# A minibinder for a cyanobacterial NUDIX protein, mutation by mutation

A tryptophan on a glutamate-rich helix is the landmark of this binding site, which also takes in several strands and proline-rich loops. The target is a NUDIX domain-containing protein from Cyanophyceae, and the binder is a helical, 93-residue minibinder.

Target sequence: MSDTQPISSIPGPPLRVAVVALFVDGDEVLMLHQVSPPEPDCWDLPGGGLEPMEPILTGLRREVWEETGIQDFQCDRLLTVFEQFFPNADAPISHTIHLIHQCTLPVRPAMLQGDPTEVGPEGIQWRAIANLRQEDCSARAWAALRALGRVA

Starting binder: NEEEDELIEELIELLQELAEAIREKDVDEIIRVGIEIVRVLKKLMGEDPGLEEILEDLRRAADNPDFKAGDGIPFHQRLIRYYKKLKRKRRAQ

Predicted structure:
Amino acid sequence: MSDTQPISSIPGPPLRVAVVALFVDGDEVLMLHQVSPPEPDCWDLPGGGLEPMEPILTGLRREVWEETGIQDFQCDRLLTVFEQFFPNADAPISHTIHLIHQCTLPVRPAMLQGDPTEVGPEGIQWRAIANLRQEDCSARAWAALRALGRVA
Amino acid sequence: NEEEDELIEELIELLQELAEAIREKDVDEIIRVGIEIVRVLKKLMGEDPGLEEILEDLRRAADNPDFKAGDGIPFHQRLIRYYKKLKRKRRAQ
């Protein structure tokens, strides 16, 4: 009976759930220049953490809108679940579950402008998959492309 | 208004500075900028128990010789979440 304690009082690293959108159009993938820790200066996918009590697809549309301005898209399916830990020597352990969704844009937007706190100077680009290197991508972005069978 | 817009611009710059301070492993700058972000957020949002908690944690970090640059990552994540809340509130109004 004493085993029911409030979760908020238990010490330990936070578990986060992130919702992530993979947009592939032909040979290109929509990516953004990530500048925030813990993976700065890489090509990442739109996405971010769920809010408390927020349904998954609601959070996905919110994060995509906040980072890219895209509203009109179809979420086709959950493509893969990517678990990520950041246990470096100088930081608390971070544990994120990424729910990576395959999504379709009916029409490429004419202009994509992200929030400067979330998107770096390289902006948001459609990037040729053939030109991507694993070391230039966030771990979740590379995992998404692998799950879709588009990279090794 | 103009004052609010200036505070928003300052907040954006400070969030970018915090991310840079973490990358440069500048602990004193992480703490200084983090505290300033909380102060700007309080001007924009008013009193918030979570912002007070962040402020208290940053003040303790200032007195903690074991605080490392990587410990700034959770602070950046917490502060970005408040910035996103502010953006959502402004869109709803």

All structures and binding changes here are computed, not measured. Each step mutates the running best, initially the starting binder, and only improvements carry forward.

## Step 1: Tyr83Phe

Is predicted binding lower or higher after Tyr83Phe?

Result: Lower. Tyr83, on binder helix 4, hydrogen-bonds to target Asp115 and rests against Asp115 and Thr117. With phenylalanine, the binder cannot be placed reliably. Only the hydroxyl is missing, which suggests that its hydrogen bond matters.

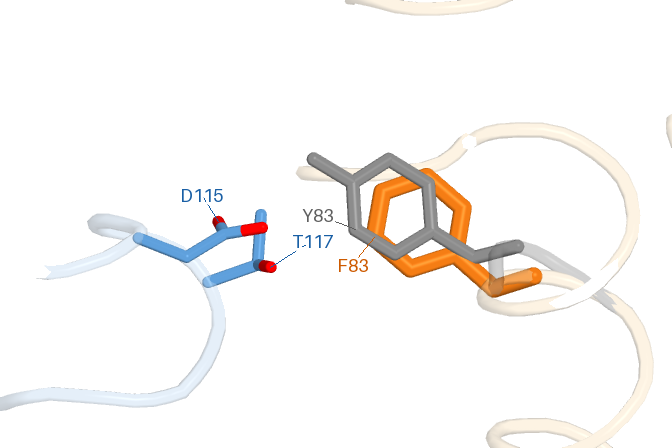
Tyr83Phe beside target Asp115 and Thr117, with the old side chain gray, the new one orange and target residues blue. These views use one predicted model apiece and draw its polar contacts as dashes; the description keeps to bonds found in a majority of the models.

## Step 2: Lys84Tyr

Can the Lys84Tyr variant out-bind the running best in the prediction?

Result: No, it falls far short. Lys84, also on binder helix 4, forms salt bridges with target Glu63 and Glu118. Neutral tyrosine cannot replace that charge pairing, which may be why the binder's position becomes uncertain.

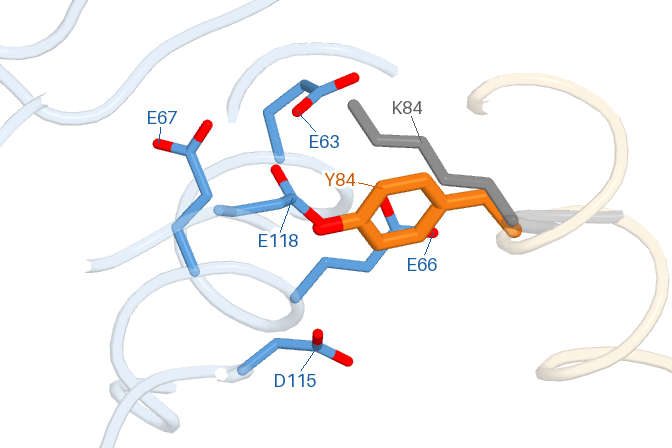
Lys84Tyr overlaid on the earlier pose, with target Glu63, Glu66 and Glu118.

## Step 3: Pro74Ile

Does Pro74Ile compromise predicted recognition of the target?

Result: No, recognition is essentially unaffected. The proline, in binder helix 4, has no consistent partner, and isoleucine only grazes target Ile93. Proline stays.

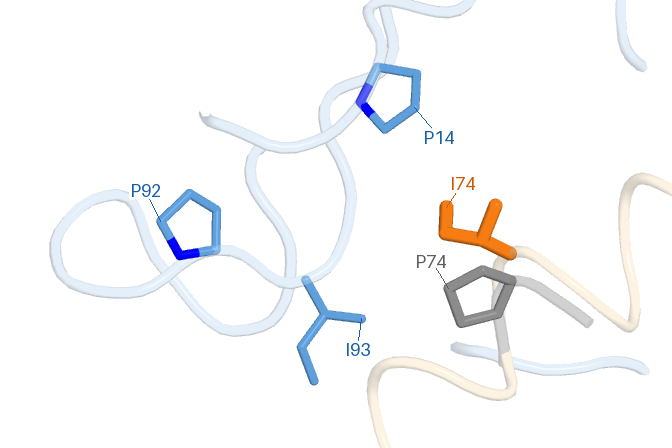
Pro74Ile near target Pro14, Pro92 and Ile93.

## Step 4: Arg91Asn

Is modelled binding lower or higher after Arg91Asn?

Result: Neither; essentially the same. Near the binder's C-terminus, Arg91 lies against the target's tryptophan, Trp65. The shorter asparagine hardly reaches it, so this contact seems to contribute little. Arginine stays.

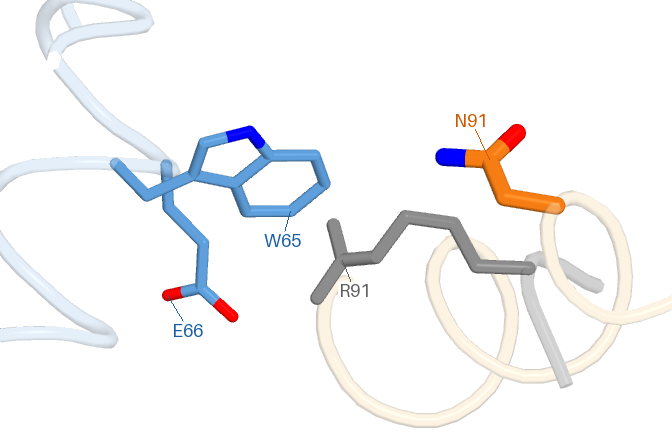
Arg91Asn beside target Trp65 and Glu66.

## Step 5: Lys68Tyr, Pro74Leu, His76Ser, Arg88Glu

Can this variant be expected to out-bind the running best?

Result: No, it falls far short, with no dependable placement. Beforehand, binder loop residue Lys68 touches target Asp90, and binder His76 meets target Pro37. Binder Arg88 pairs with target Glu51 and Glu66, where a glutamate could be repelled, but its effect cannot be separated from the others.

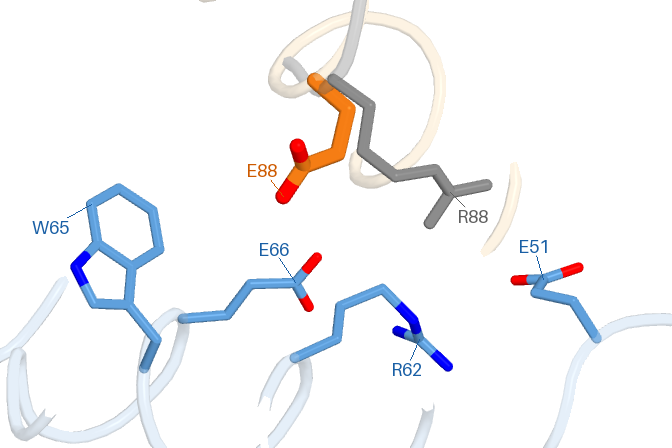
Arg88Glu among target Glu51, Arg62, Trp65 and Glu66.

## Step 6: Lys68Arg, Gly70Asp, Asp71Tyr, Ile80Lys

Do these mutations compromise modelled recognition?

Result: No, recognition improves, and all four carry forward. The binder shifts, and its new Tyr71 settles against target Ile10 and Ile93, hydrophobic partners suited to a ring. Where isoleucine only brushed target Thr117, binder Lys80 hydrogen-bonds to target Ser36 and forms a salt bridge with Glu118.

The binder's Asp70 makes only glancing contacts, its Arg68 has no steady partner, and its Arg81 leaves the like-charged target Arg16. No single mutation can claim the gain.

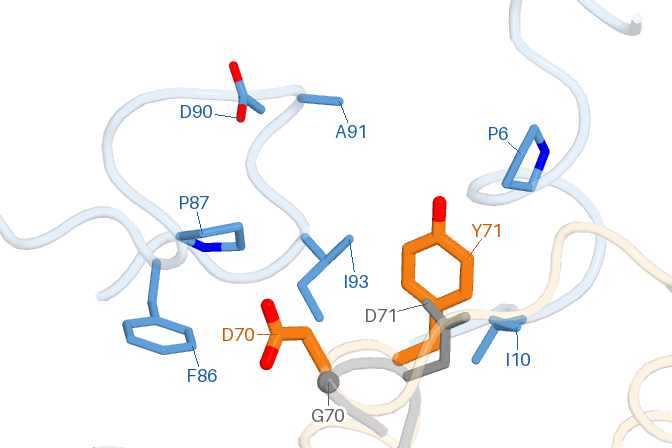
Asp71Tyr and Gly70Asp with target Ile10, Phe86, Pro87 and Ile93.

## Step 7: Leu15Asn, Gln16Trp, Ile22Phe, Asp70Phe

Is computed binding lower or higher after these mutations?

Result: Much lower, and no clear binding mode emerges. Three of them alter binder helix 1, where Leu15, Gln16 and Ile22 meet target Thr117, the Pro116 backbone and Pro37, respectively. Lost packing, a lost hydrogen bond or crowding by the new rings could each contribute.

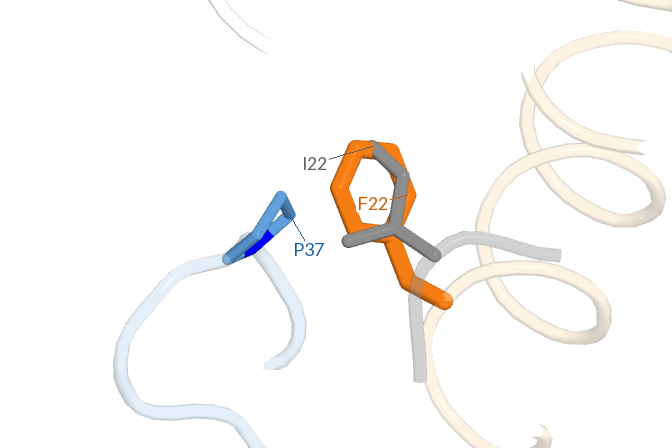
Ile22Phe overlaid on the earlier pose, beside target Pro37.

## Step 8: Phe75Tyr

Can the Phe75Tyr variant out-bind the running best?

Result: Yes, it is predicted to, and the mutation is kept. The phenylalanine in binder helix 4 has no steady target contact, while tyrosine just reaches target Ile10. Binder Arg81 also returns near target Arg16. These contacts do not readily explain the gain.

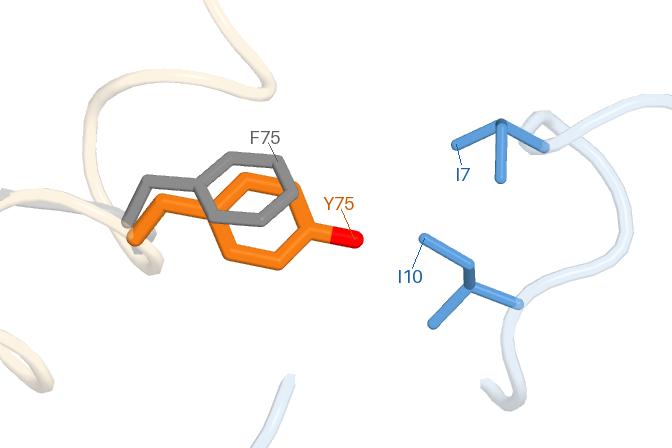
Phe75Tyr near target Ile7 and Ile10.

## Step 9: Ala19Glu, Lys84Phe, Lys87Ala, Arg88Ala

Does this combination compromise predicted recognition?

Result: Yes, severely, leaving the binder's placement in doubt. Binder Lys84, Lys87 and Arg88 together form salt bridges to target Glu51, Glu63, Glu66, Asp115 and Glu118. Removing their charges is a likely cause, though Ala19Glu also puts an acid near the target's nonpolar Val35 and Pro37.

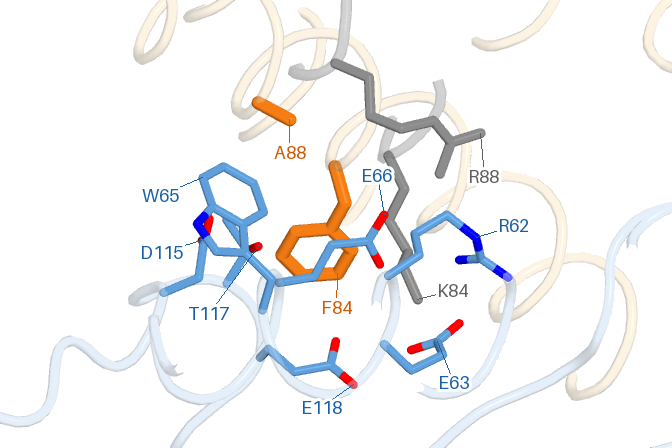
Lys84Phe and Arg88Ala with target Glu63, Glu66, Asp115 and Glu118.

## Step 10: Asn64Ser, Arg68Glu, Asp70Gly, Gln77Lys

Is predicted binding lower or higher with this set?

Result: Much lower, with no trustworthy arrangement of the complex. In the running best, binder Asn64 skims target Ile7 and Ser8, and binder Arg68 now hydrogen-bonds to the target's Ala91 backbone. Binder Asp70 and Gln77 lean on target Ile93 and Arg16, respectively. Glycine may also loosen helix 4, but the causes are entangled.

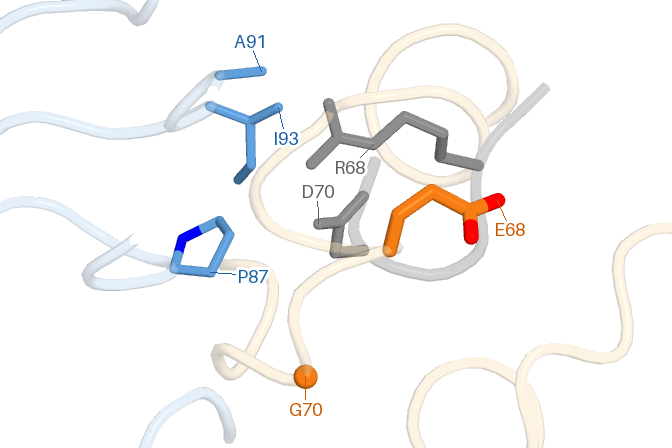
Asp70Gly and Arg68Glu overlaid on the earlier pose, with target Pro87, Ala91 and Ile93.

## Step 11: Gln77Arg

Can the Gln77Arg variant out-bind the running best?

Result: Yes, the prediction says it can, and arginine carries forward. Like the glutamine, it lies against target Arg16, but it adds a hydrogen bond to Ser94 on a target strand. That bond may outweigh the closeness of two positive charges. Binder Arg81 also moves away from target Arg16, possibly easing repulsion.

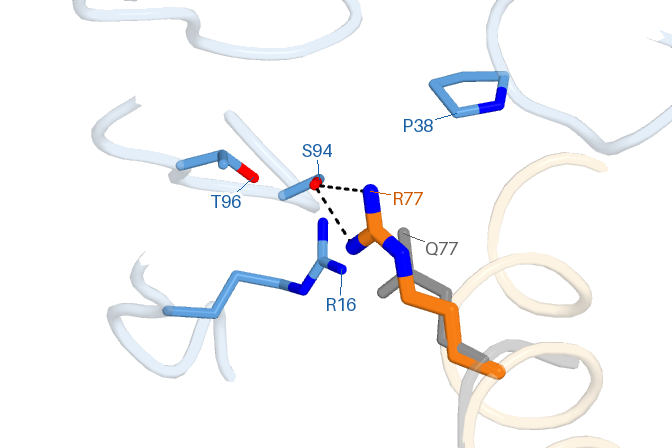
Gln77Arg with target Arg16, Pro38, Ser94 and Thr96.

## Step 12: Arg77His

Does Arg77His compromise computed recognition?

Result: Yes, recognition is compromised. The shorter histidine keeps the contact with target Arg16 but loses the bond to Ser94. Glutamine lacks that bond too, supporting the idea that arginine's reach is what helps.

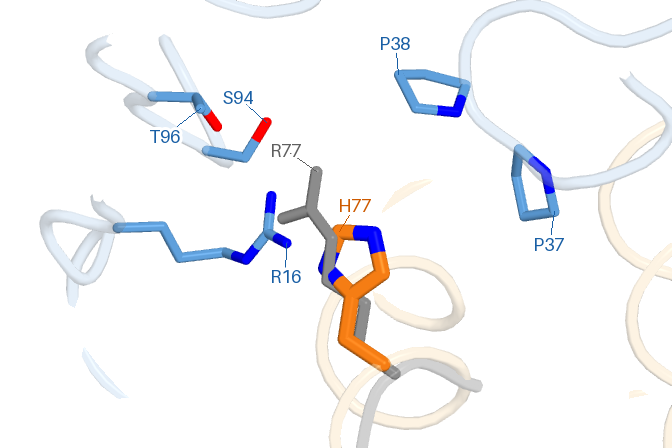
Arg77His with target Arg16, Pro37, Pro38 and Ser94.

## Step 13: Ile12Asn, Ala19Met, Arg23Leu, Lys84Asp

Is modelled binding lower or higher after these mutations?

Result: Much lower. Binder position 84 trades salt bridges with target Glu63, Glu66 and Glu118 for a negative charge close to Glu118, a plausible penalty. The binder also shifts. Its Asn12 hydrogen-bonds to the target's Thr117 backbone, and its Met19 and Leu23 find target prolines, but its Leu15, Gln16 and Ile22 lose their original partners.

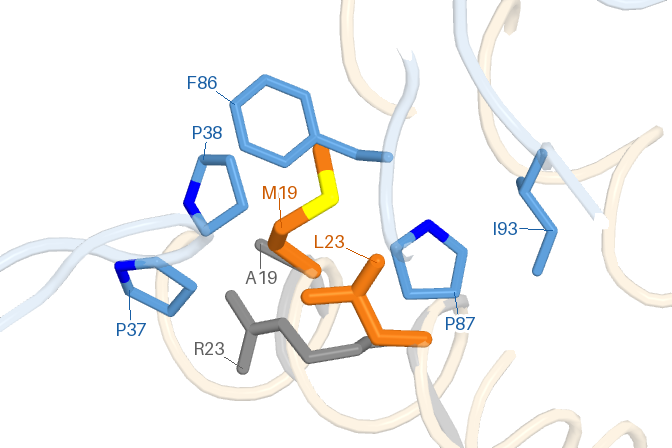
Arg23Leu and Ala19Met near target Pro37, Pro38 and Pro87, with the old binder overlaid on the new pose.

## Step 14: Arg88Lys

Can the Arg88Lys variant out-bind the running best?

Result: No, it is predicted to tie, so arginine stays. Lysine gives up the salt bridges to target Glu51 and Glu66. Binder Arg81, however, moves against Glu51 and pairs with Glu66, which may compensate.

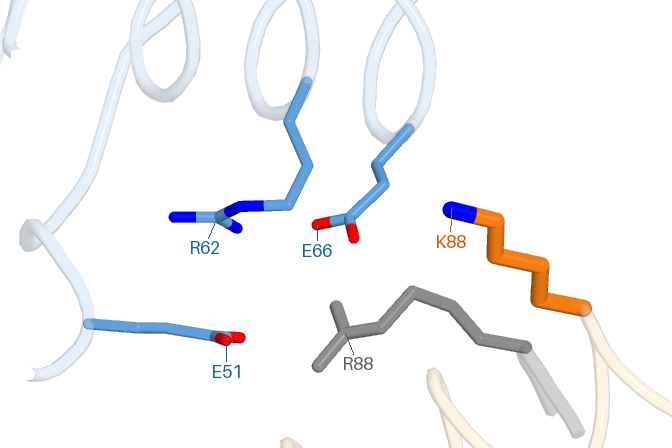
Arg88Lys with target Glu51, Arg62 and Glu66.

## Step 15: Ile12Phe, Gln16His, Arg23Tyr, Arg88Tyr

Do these mutations compromise predicted recognition?

Result: Yes, severely. Both tyrosines find partners: binder Tyr23 hydrogen-bonds to the target's Val35 backbone, and binder Tyr88 to target Asp115 and the Glu66 backbone. Yet position 88 loses its salt bridges, and the binder's hold on the target's Asp115–Thr117 loop frays. Binder positions 12 and 15 leave Thr117, while 16 and 83 lose their hydrogen bonds. These losses apparently outweigh the gains.

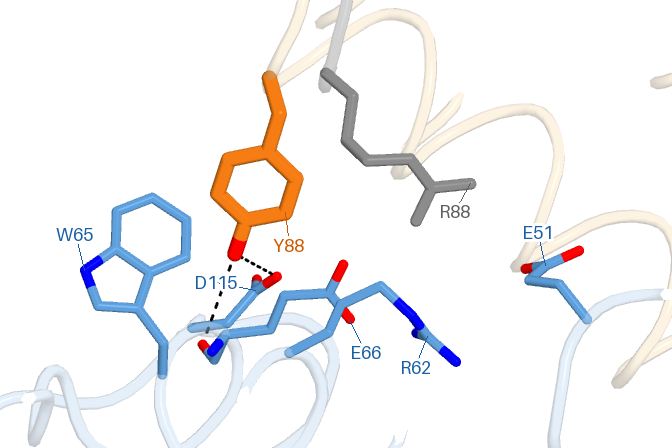
Arg88Tyr with target Glu51, Trp65, Glu66 and Asp115.

## Step 16: Asp70Val

Is computed binding lower or higher after Asp70Val?

Result: Much lower. Binder Asp70 rests against target Ile93, whereas valine, though hydrophobic, makes no lasting contact. Binder His76 also parts from target Ser36. Aspartate often stabilizes the start of a helix, so it may help shape this end of helix 4.

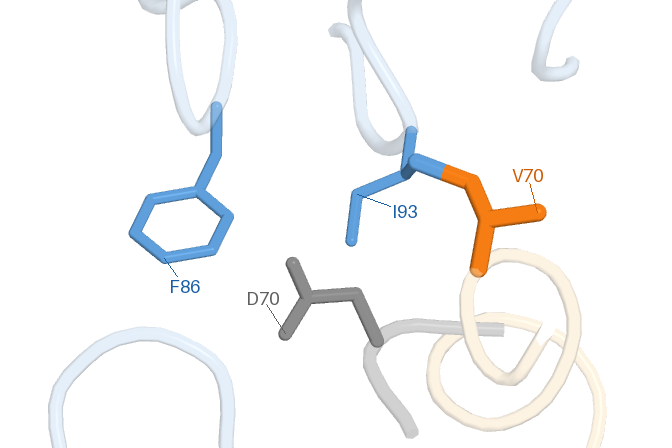
Asp70Val beside target Phe86 and Ile93.

## The final design

The overall best comes from step 11 and carries Lys68Arg, Gly70Asp, Asp71Tyr, Phe75Tyr, Gln77Arg and Ile80Lys. It is predicted to bind far better than the start, with a confidently modelled interface.

Final binder: NEEEDELIEELIELLQELAEAIREKDVDEIIRVGIEIVRVLKKLMGEDPGLEEILEDLRRAADNPDFRADYGIPYHRRLKRYYKKLKRKRRAQ

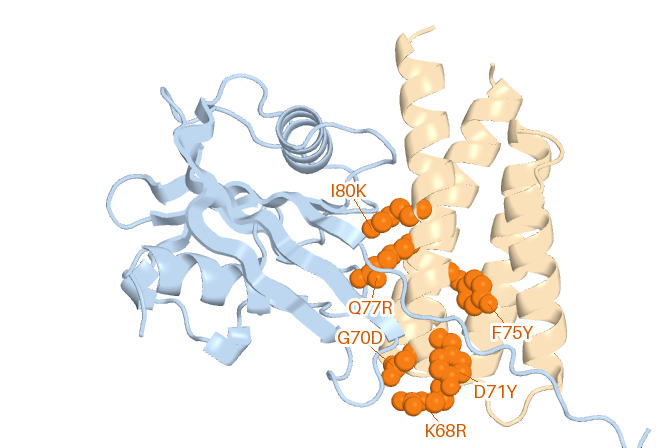
The final complex, with the target pale blue, the binder pale orange and side chains that differ from the start as orange spheres.

## What this target wants

The predictions favor positive charge along binder helix 4, facing the target's acids. Lys84 has the clearest support, with Lys80, Lys87 and Arg88 also forming salt bridges; lysine is tolerated at 88. They also favor binder Tyr83 and Arg77, which hydrogen-bond to target Asp115 and Ser94, respectively.

Near target Ile10 and Ile93, the favored binder has Asp70, Tyr75 and Tyr71, the last introduced only in a group. On helix 1, it keeps aliphatic residues at 12, 15 and 22 and a hydrogen-bonding glutamine at 16 against the target's loops. Binder positions 74 and 91 look more forgiving.

The predictions argue against removing the charge at binder position 84, dropping the hydroxyl at 83, shortening 77 to histidine or putting valine at 70. They also disfavor every combination tried that alters helix 1, although each of those changes helix 4 as well.